# Design review: a minibinder against a Cyanophyceae 4,5-dioxygenase

The site on this 4,5-dioxygenase from Cyanophyceae posed a problem of mixed chemistry. Across its loops, strands and helices, histidines and charged side chains lay among hydrophobic groups and stretches of backbone. A binder covering such a surface has to fit its shape while compensating polar groups for the water they lose.

Target sequence: MEFQSISLIKGYHAHIYYDEATFEQAKVLCETAGKEFSVTVGRLHRKPVGPHPCWSCQLAFDCDRPADLLSWLALNRRGLTILIHPLTGNDILDHTAYASWMGQPENLKLEVLK

Starting minibinder, 69 residues: MISREAVIEIYRRILSGEEFVSLIPVRSEEEAERVSRRVKEVAREEGLHGLRAEADEVDGERVVEVGFY

Predicted complex (target, then binder):
Amino acid sequence: MEFQSISLIKGYHAHIYYDEATFEQAKVLCETAGKEFSVTVGRLHRKPVGPHPCWSCQLAFDCDRPADLLSWLALNRRGLTILIHPLTGNDILDHTAYASWMGQPENLKLEVLK
Amino acid sequence: MISREAVIEIYRRILSGEEFVSLIPVRSEEEAERVSRRVKEVAREEGLHGLRAEADEVDGERVVEVGFY
């Protein structure tokens, strides 16, 4: 019945997941996203960082036109798994109840968030 | 060793958007581990939510990368 307000959301992260075999594909995807959209492109990690169980790159974007980026990612991820989560101030919920996945969800190392 | 005040300042810069990540130069793997642990400890104590700290290498230099999850 009662729904939470989107005013809780301060922004979003999308984490593009990859491994050694798909690194170049992910790199092109992330760099192109940075050229075409208002997103901040993080470092393309070559090891797991934080709660992420594989290699990843973070895209940070605000609430202003997220649909364009998400639609573009849906069309162009070509099998790469993407974790999408809001920034609400609650790291656990952001990575669990509030998280969305494109592709095969991964098991996050949630203990690092505590 | 990185000070509490430096960690708080890093947090403020990242939160404000002045930086996407902060890179703390370190000279060894042992220093990277100590700095990472210190950043996380201060973040926990000061309530600096969402802050991660990981050892990494950028342009051949050892660093601790500090950013948001």

Nothing was measured in a lab; every structure and every outcome was a computed prediction. Each variant was made from the running best, initially the starting design, and compared with it.

## The binder's C-terminal end and central strands

The first variant, Phe20→Tyr/Tyr69→Ala, added a hydroxyl in a binder loop and removed the ring from the binder's last residue. The starting design had no reliable placement on the target, so its contacts were unknown. The predicted consequence was roughly preserved binding. The variant could not be placed either, leaving open whether the swaps were both neutral or cancelled out. Neither was kept.

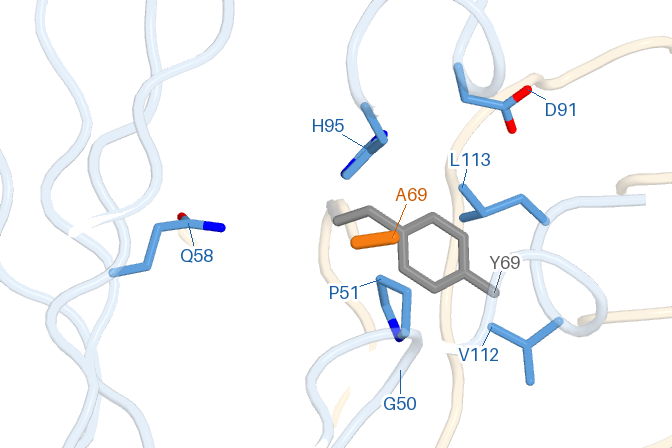
Tyr69→Ala near target Pro51, Asp91, Val112 and Leu113, with the old side chain gray, the new one orange and target residues blue. These views use one predicted model apiece and draw its polar contacts as dashes; the text follows the consensus of the predictions, so the two can differ.

Glu54→Ala cut an acidic side chain on the binder's second strand, its partners unknown, back to a methyl group. My read of the prediction was a probable loss in affinity. The carboxylate may have been useful, but there was no trustworthy complex to show how.

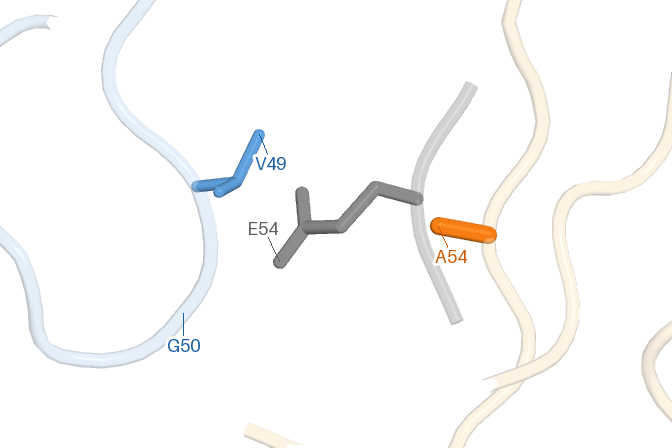
Glu54→Ala beside target Val49 and Gly50.

Glu65→Ser replaced another acid with no assignable contacts, on the binder's third strand. With serine present, the binder's hold was expected to loosen. The binding position stayed uncertain, so lost charge and lost reach were both possible causes.

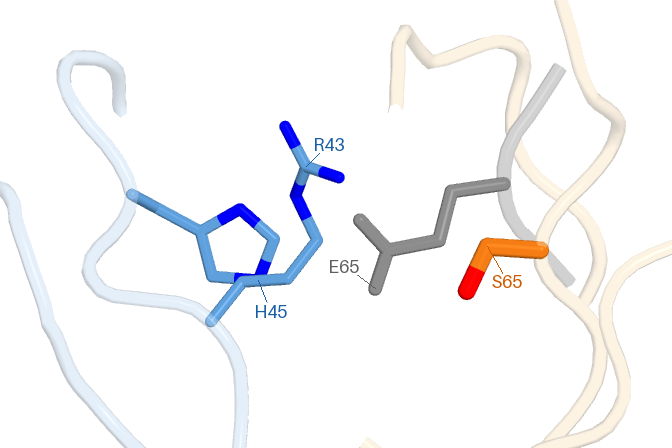
Glu65→Ser beside target Arg43 and His45.

Glu65→His/Tyr69→Phe, also made from the starting design, put an imidazole on that strand and removed the hydroxyl from the terminal ring. The modelled interaction suffered. No dependable structure emerged, and the loss could not be divided between the swaps.

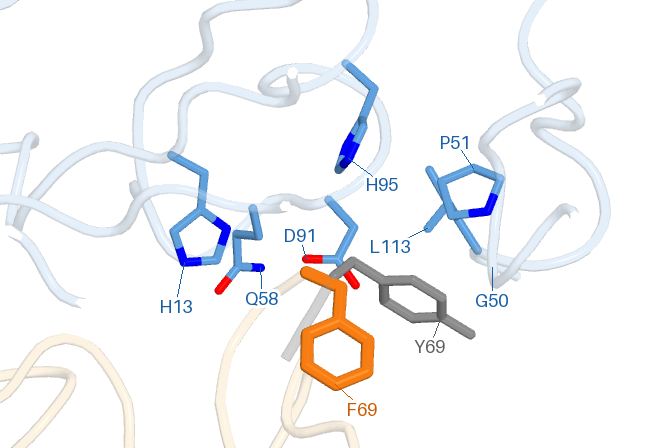
The Tyr69→Phe swap, with target His13, Pro51, Asp91 and Leu113.

Phe68→Leu/Tyr69→Phe changed the binder's last two residues, whose original contacts were likewise unknown. Against the running best, this variant was predicted to bind tighter, and both swaps were carried forward.

The binder now took up a well-defined position. The backbone of Leu68, on its third strand, hydrogen-bonded to target Gln58. Binder Phe69 made a backbone hydrogen bond to target His13 and rested against target Pro51, Val112 and Leu113. That nonpolar patch plausibly suited a ring without a hydroxyl, and leucine may have fitted more easily next door, but neither swap was tested alone.

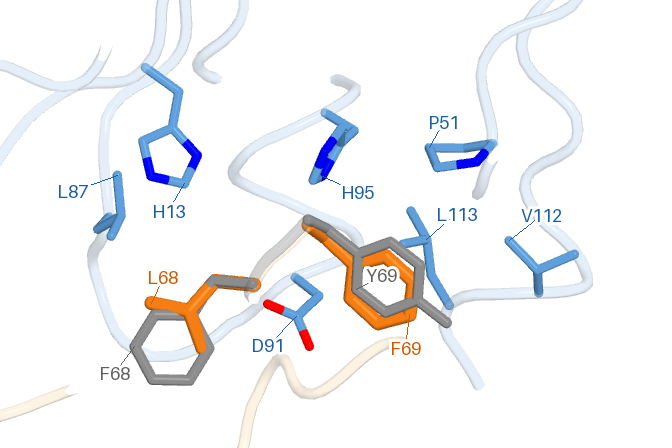
Phe68→Leu/Tyr69→Phe among target His13, Pro51, Leu87, Val112 and Leu113.

## The target loop from Arg43 to Gly50

Glu54→Tyr replaced a binder glutamate that lay against target Val49 and hydrogen-bonded to the backbone of target Gly50. Predicted affinity was flagged as sharply down. The binder no longer had a credible placement, perhaps because a bulky, neutral ring could not reproduce the carboxylate's approach to the loop.

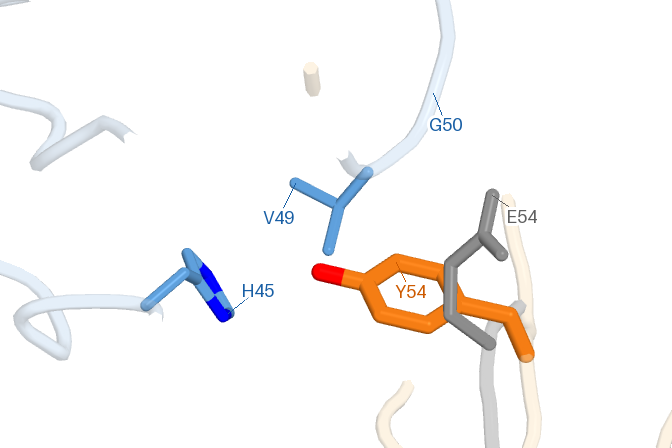
Glu54→Tyr with target His45, Val49 and Gly50.

Val21→Thr altered a binder loop residue that only grazed target Arg43. The computed consequence was weakened binding, and the geometry of the complex became uncertain. Threonine keeps valine's branched shape but trades a methyl for a hydroxyl; so faint an original contact did not explain why that mattered.

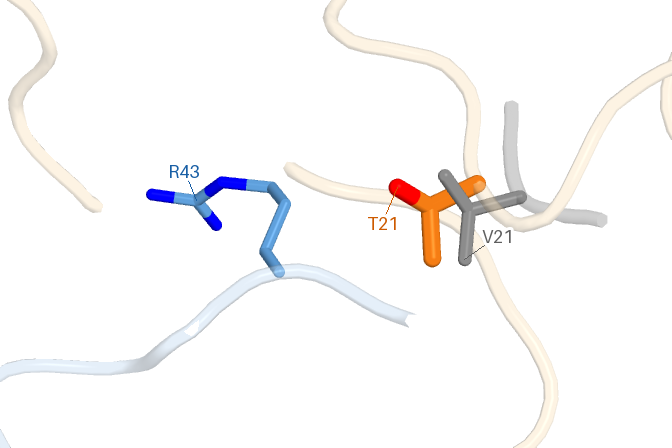
Val21→Thr next to target Arg43.

Arg52→Lys kept the positive charge of a second-strand binder residue in marginal contact with target His45 and Val49. I read the prediction as a probable large loss in affinity. The variant could not be positioned reliably. Charge alone appeared insufficient, although the sparse contacts did not reveal what arginine supplied.

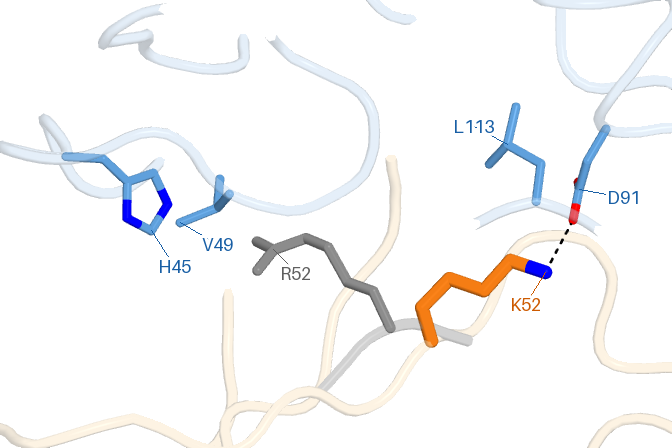
Arg52→Lys with target His45, Val49, Asp91 and Leu113.

Glu65→Asp shortened a binder side chain that lay against target Arg43 and His45, forming a salt bridge with the first and a hydrogen bond with the second. With aspartate there, the hold was predicted to loosen greatly. No convincing complex remained. Since the charge was unchanged, the likely problem was a carboxylate held one methylene short of its partners.

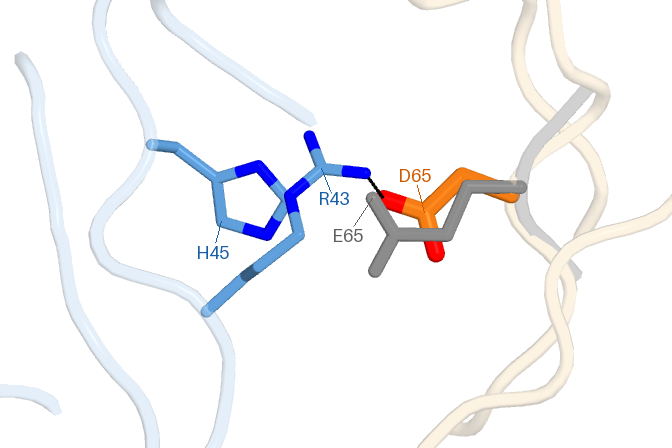
Glu65→Asp beside target Arg43 and His45.

Val21→Gln put a longer, polar side chain where the binder's valine brushed target Arg43. The modelled interaction was essentially unaffected. Glutamine made fuller contact with that arginine, but this apparently brought no net benefit, and the running best kept valine.

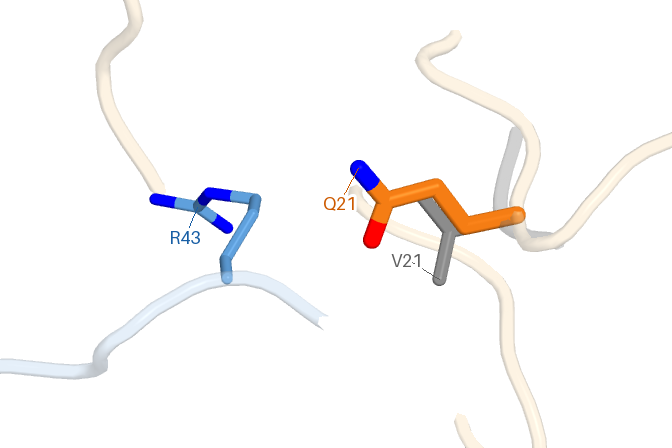
Val21→Gln next to target Arg43.

Glu65→Arg reversed the charge of the binder residue that engaged target Arg43 and His45. Compared with the running best, the variant was predicted to bind far more weakly, and it lost its defined position. Repulsion from target Arg43 probably contributed. Taken with the serine, histidine and aspartate variants, this suggested a need for both glutamate's charge and its length.

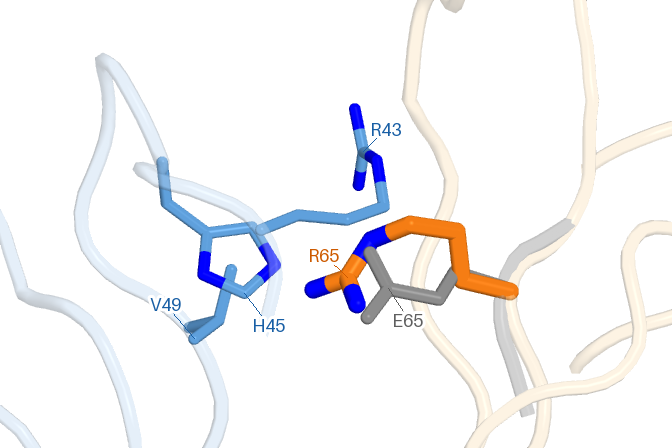
Glu65→Arg, laid onto the earlier design's pose, with target Arg43, His45 and Val49.

## Around the target strands bearing His13 and Gln58

Phe20→Ala removed a binder loop ring that pressed against target Thr40, Gly42, Gln58 and Ala60. Predicted affinity went sharply up, and the variant became the running best, adding Ala20 to Leu68 and Phe69.

Alanine only skimmed target Thr40, Val41 and Gly42. Elsewhere, however, binder Val21 settled against target Arg43, and binder Asp56 gained a salt bridge with target Lys47. The ring may have been propping the surfaces apart, which would fit the lack of improvement when the similarly bulky tyrosine was tried in a pair. A residue can touch a broad area and still hinder the fit.

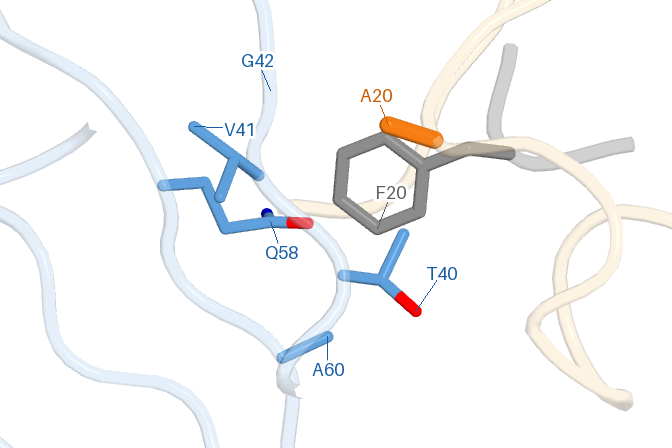
Phe20→Ala with target Thr40, Val41, Gly42, Gln58 and Ala60.

Leu68→Lys introduced a charge where the binder's leucine leaned on target His13 and bonded through its backbone to target Gln58. The predicted consequence was preserved binding, and leucine stayed. Lysine retained both contacts, while binder Leu23 gained contact with target Arg43 and binder Phe69 lost contact with target Asp91. Lysine's methylenes could presumably stand in for leucine, and the backbone bond required no particular side chain.

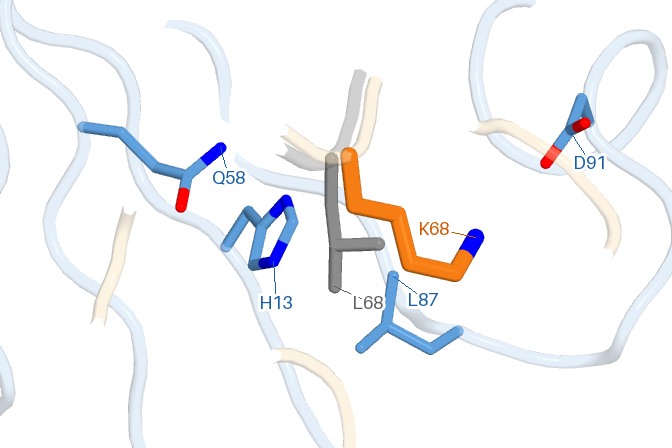
Leu68→Lys with target His13, Gln58, Leu87 and Asp91.

## The binder's second strand and the loops at the interface

Asp56→Arg/Phe69→Ile changed two separate contact points. Binder Asp56 had formed salt bridges with target Arg43 and Lys47. Binder Phe69 had lain against target Pro51, Asp91 and Leu113, with its backbone bonded to target His13. My reading of the computed result was a probable steep loss in affinity. The binder could no longer be placed with confidence. A positive charge facing two others was one plausible cause and loss of the ring another, and the pair did not separate them.

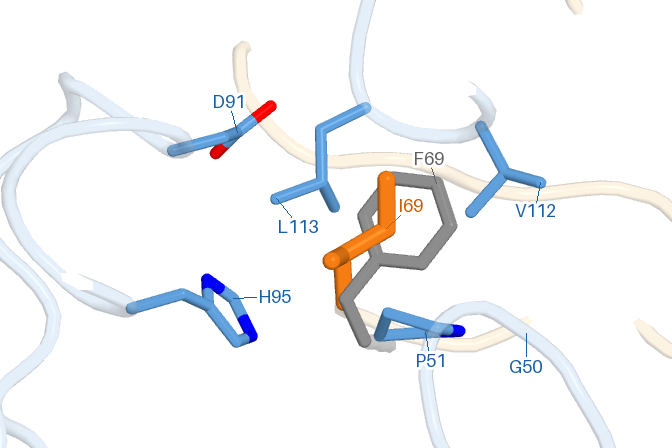
The Phe69→Ile swap, with target Pro51, Asp91, Val112 and Leu113.

Glu54→Gln kept the size but removed the charge of the binder residue contacting target Val49 and the Gly50 backbone. With the amide in place, the hold was expected to loosen. Glutamine kept both contacts and added a hydrogen bond to the backbone of target Pro48, while binder Phe69 lost touch with target Asp91. As alanine and tyrosine had also fared worse, the carboxylate itself seemed to matter more than an extra hydrogen bond.

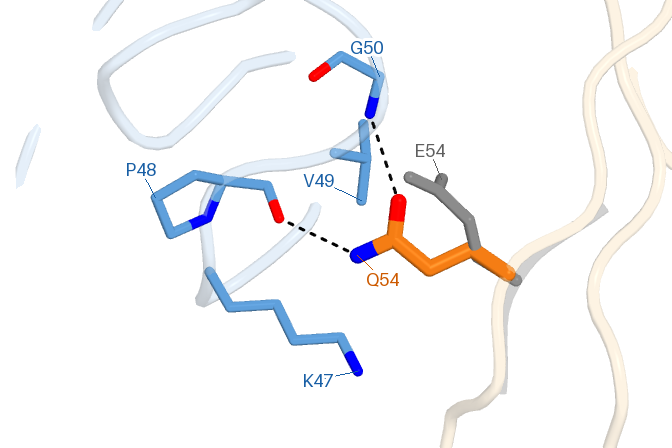
Glu54→Gln along target Lys47, Pro48, Val49 and Gly50.

Gly50→Pro stiffened a binder loop at a glycine whose backbone hydrogen-bonded to target Asp91. The predicted interaction suffered. Proline made only glancing contact with that aspartate. Binder His49 bonded to it instead, and binder Arg52 moved against the target's own Gly50, but binder Leu68 lost its backbone bond to target Gln58. Proline lacks an amide hydrogen and restricts backbone angles, either of which could have shifted the fit.

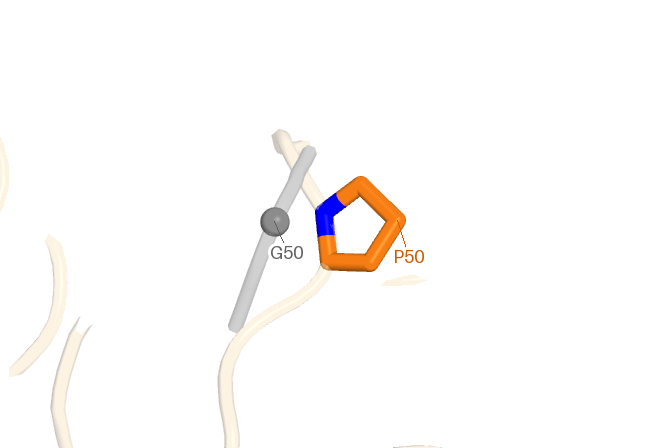
Binder Gly50→Pro, with the old binder laid onto the new pose and no target residue close enough to draw.

Arg52→Ala truncated the binder arginine that lightly touched target His45, Val49 and Gly50. Set against the running best, the variant was computed to bind far more weakly. Alanine made no consistent target contact. Binder Leu23 reached target Arg43, but binder Phe69 lost its bond to target His13 and its contact with target Asp91. Together with the lysine result, this hinted that the guanidinium group helped organize the interface indirectly.

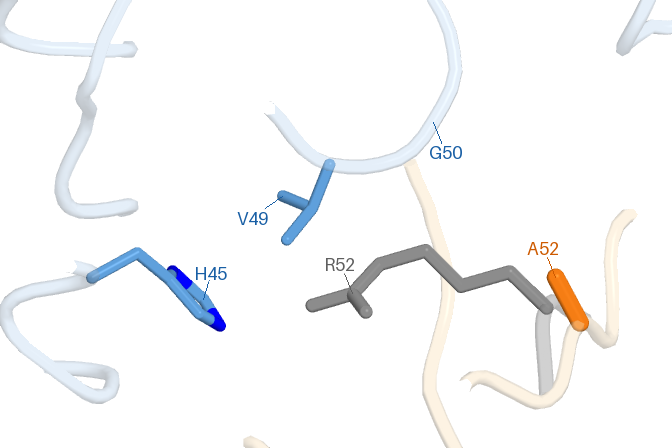
Arg52→Ala with target His45, Val49 and Gly50.

Asp56→Gln/Phe69→Met neutralized the binder's partner for target Arg43 and Lys47, and put a flexible chain where its ring met target Pro51, Asp91 and Leu113. Predicted affinity was flagged as far lower, with no reliable complex to inspect. Charge reversal was therefore not required for a large loss at this pair of positions, though the acid, the ring or both could have been responsible.

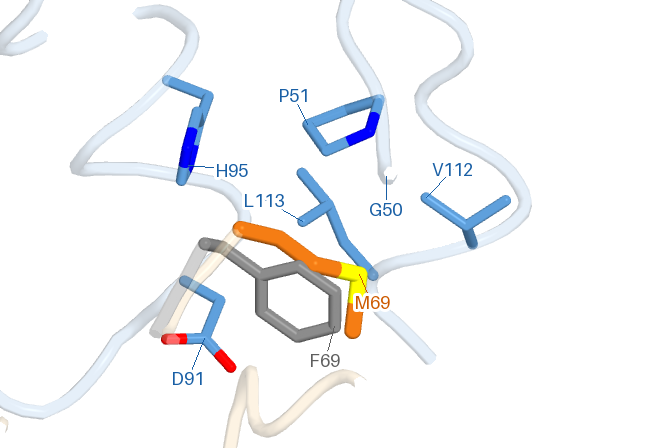
The Phe69→Met swap, with target Pro51, Asp91, Val112 and Leu113.

Val21→Gln was tried again, now alongside Ala20, in a binder whose valine rested against target Arg43. The predicted consequence was strengthened binding, and the swap was kept. Gln21 hydrogen-bonded to the backbone of target Arg43, and binder Leu23 closed against the same residue. The swap had made no real difference beside Phe20, so removing that ring may have let the amide reach the target backbone, a distance that valine and threonine would be less able to span.

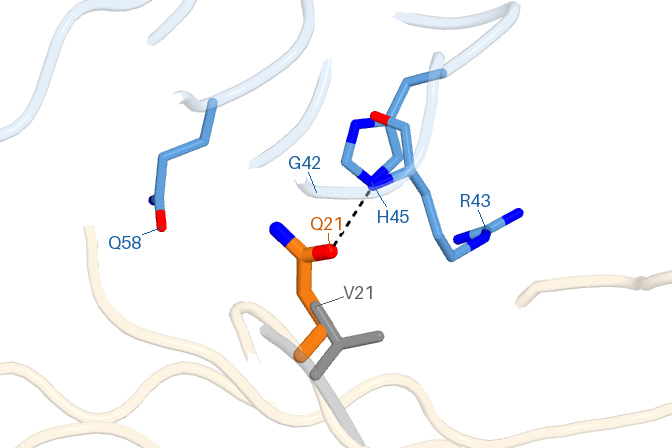
Val21→Gln with target Gly42, Arg43, His45 and Gln58.

## The interface as a whole

The best design overall carried Phe20→Ala/Val21→Gln/Phe68→Leu/Tyr69→Phe. It ranked far above the start, and its interface was predicted with confidence.

Final sequence: MISREAVIEIYRRILSGEEAQSLIPVRSEEEAERVSRRVKEVAREEGLHGLRAEADEVDGERVVEVGLF

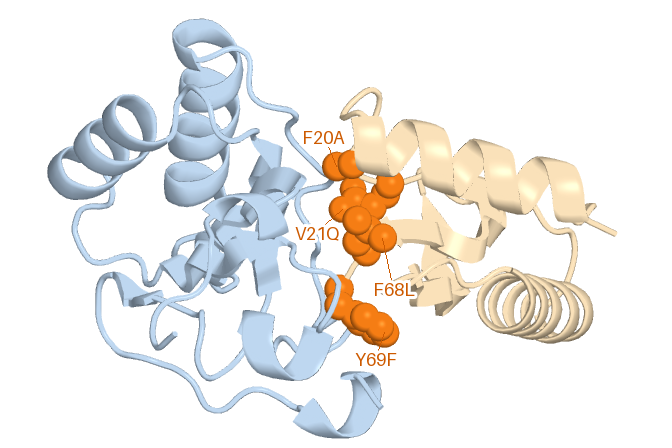
The final complex, with the target pale blue, the binder pale orange and side chains that differ from the start as orange spheres.

The predictions favored acidic side chains of the proper reach along the target loop from Arg43 to Gly50. Binder Glu65 engaged target Arg43 and His45, and binder Glu54 met target Val49 and the Gly50 backbone. Every variant that replaced either ranked lower, even with a close chemical relative. Binder Asp56 paired with target Arg43 and Lys47, although it was only ever swapped together with Phe69. Arginine was strongly preferred to lysine or alanine at binder position 52, despite its modest contact with target Val49.

At the binder's C-terminus, the predictions favored Phe69 against target Pro51, Val112 and Leu113, on the evidence of paired swaps, with leucine or lysine at position 68 beside target His13. In the loop before the binder's first strand, they favored a small residue at position 20 and, given that, glutamine at 21. Backbone bonds from binder Gly17 to target Thr40 and from binder Ala55 to target Lys47 also appeared in the final model, as did binder Leu23 against target Arg43, but these positions went untested.

The binder changes that the predictions argued against were a bulky ring at 20, threonine at 21, proline at 50, loss of the arginine at 52, joint loss of Asp56 and Phe69, and any of the tested departures from glutamate at 54 or 65.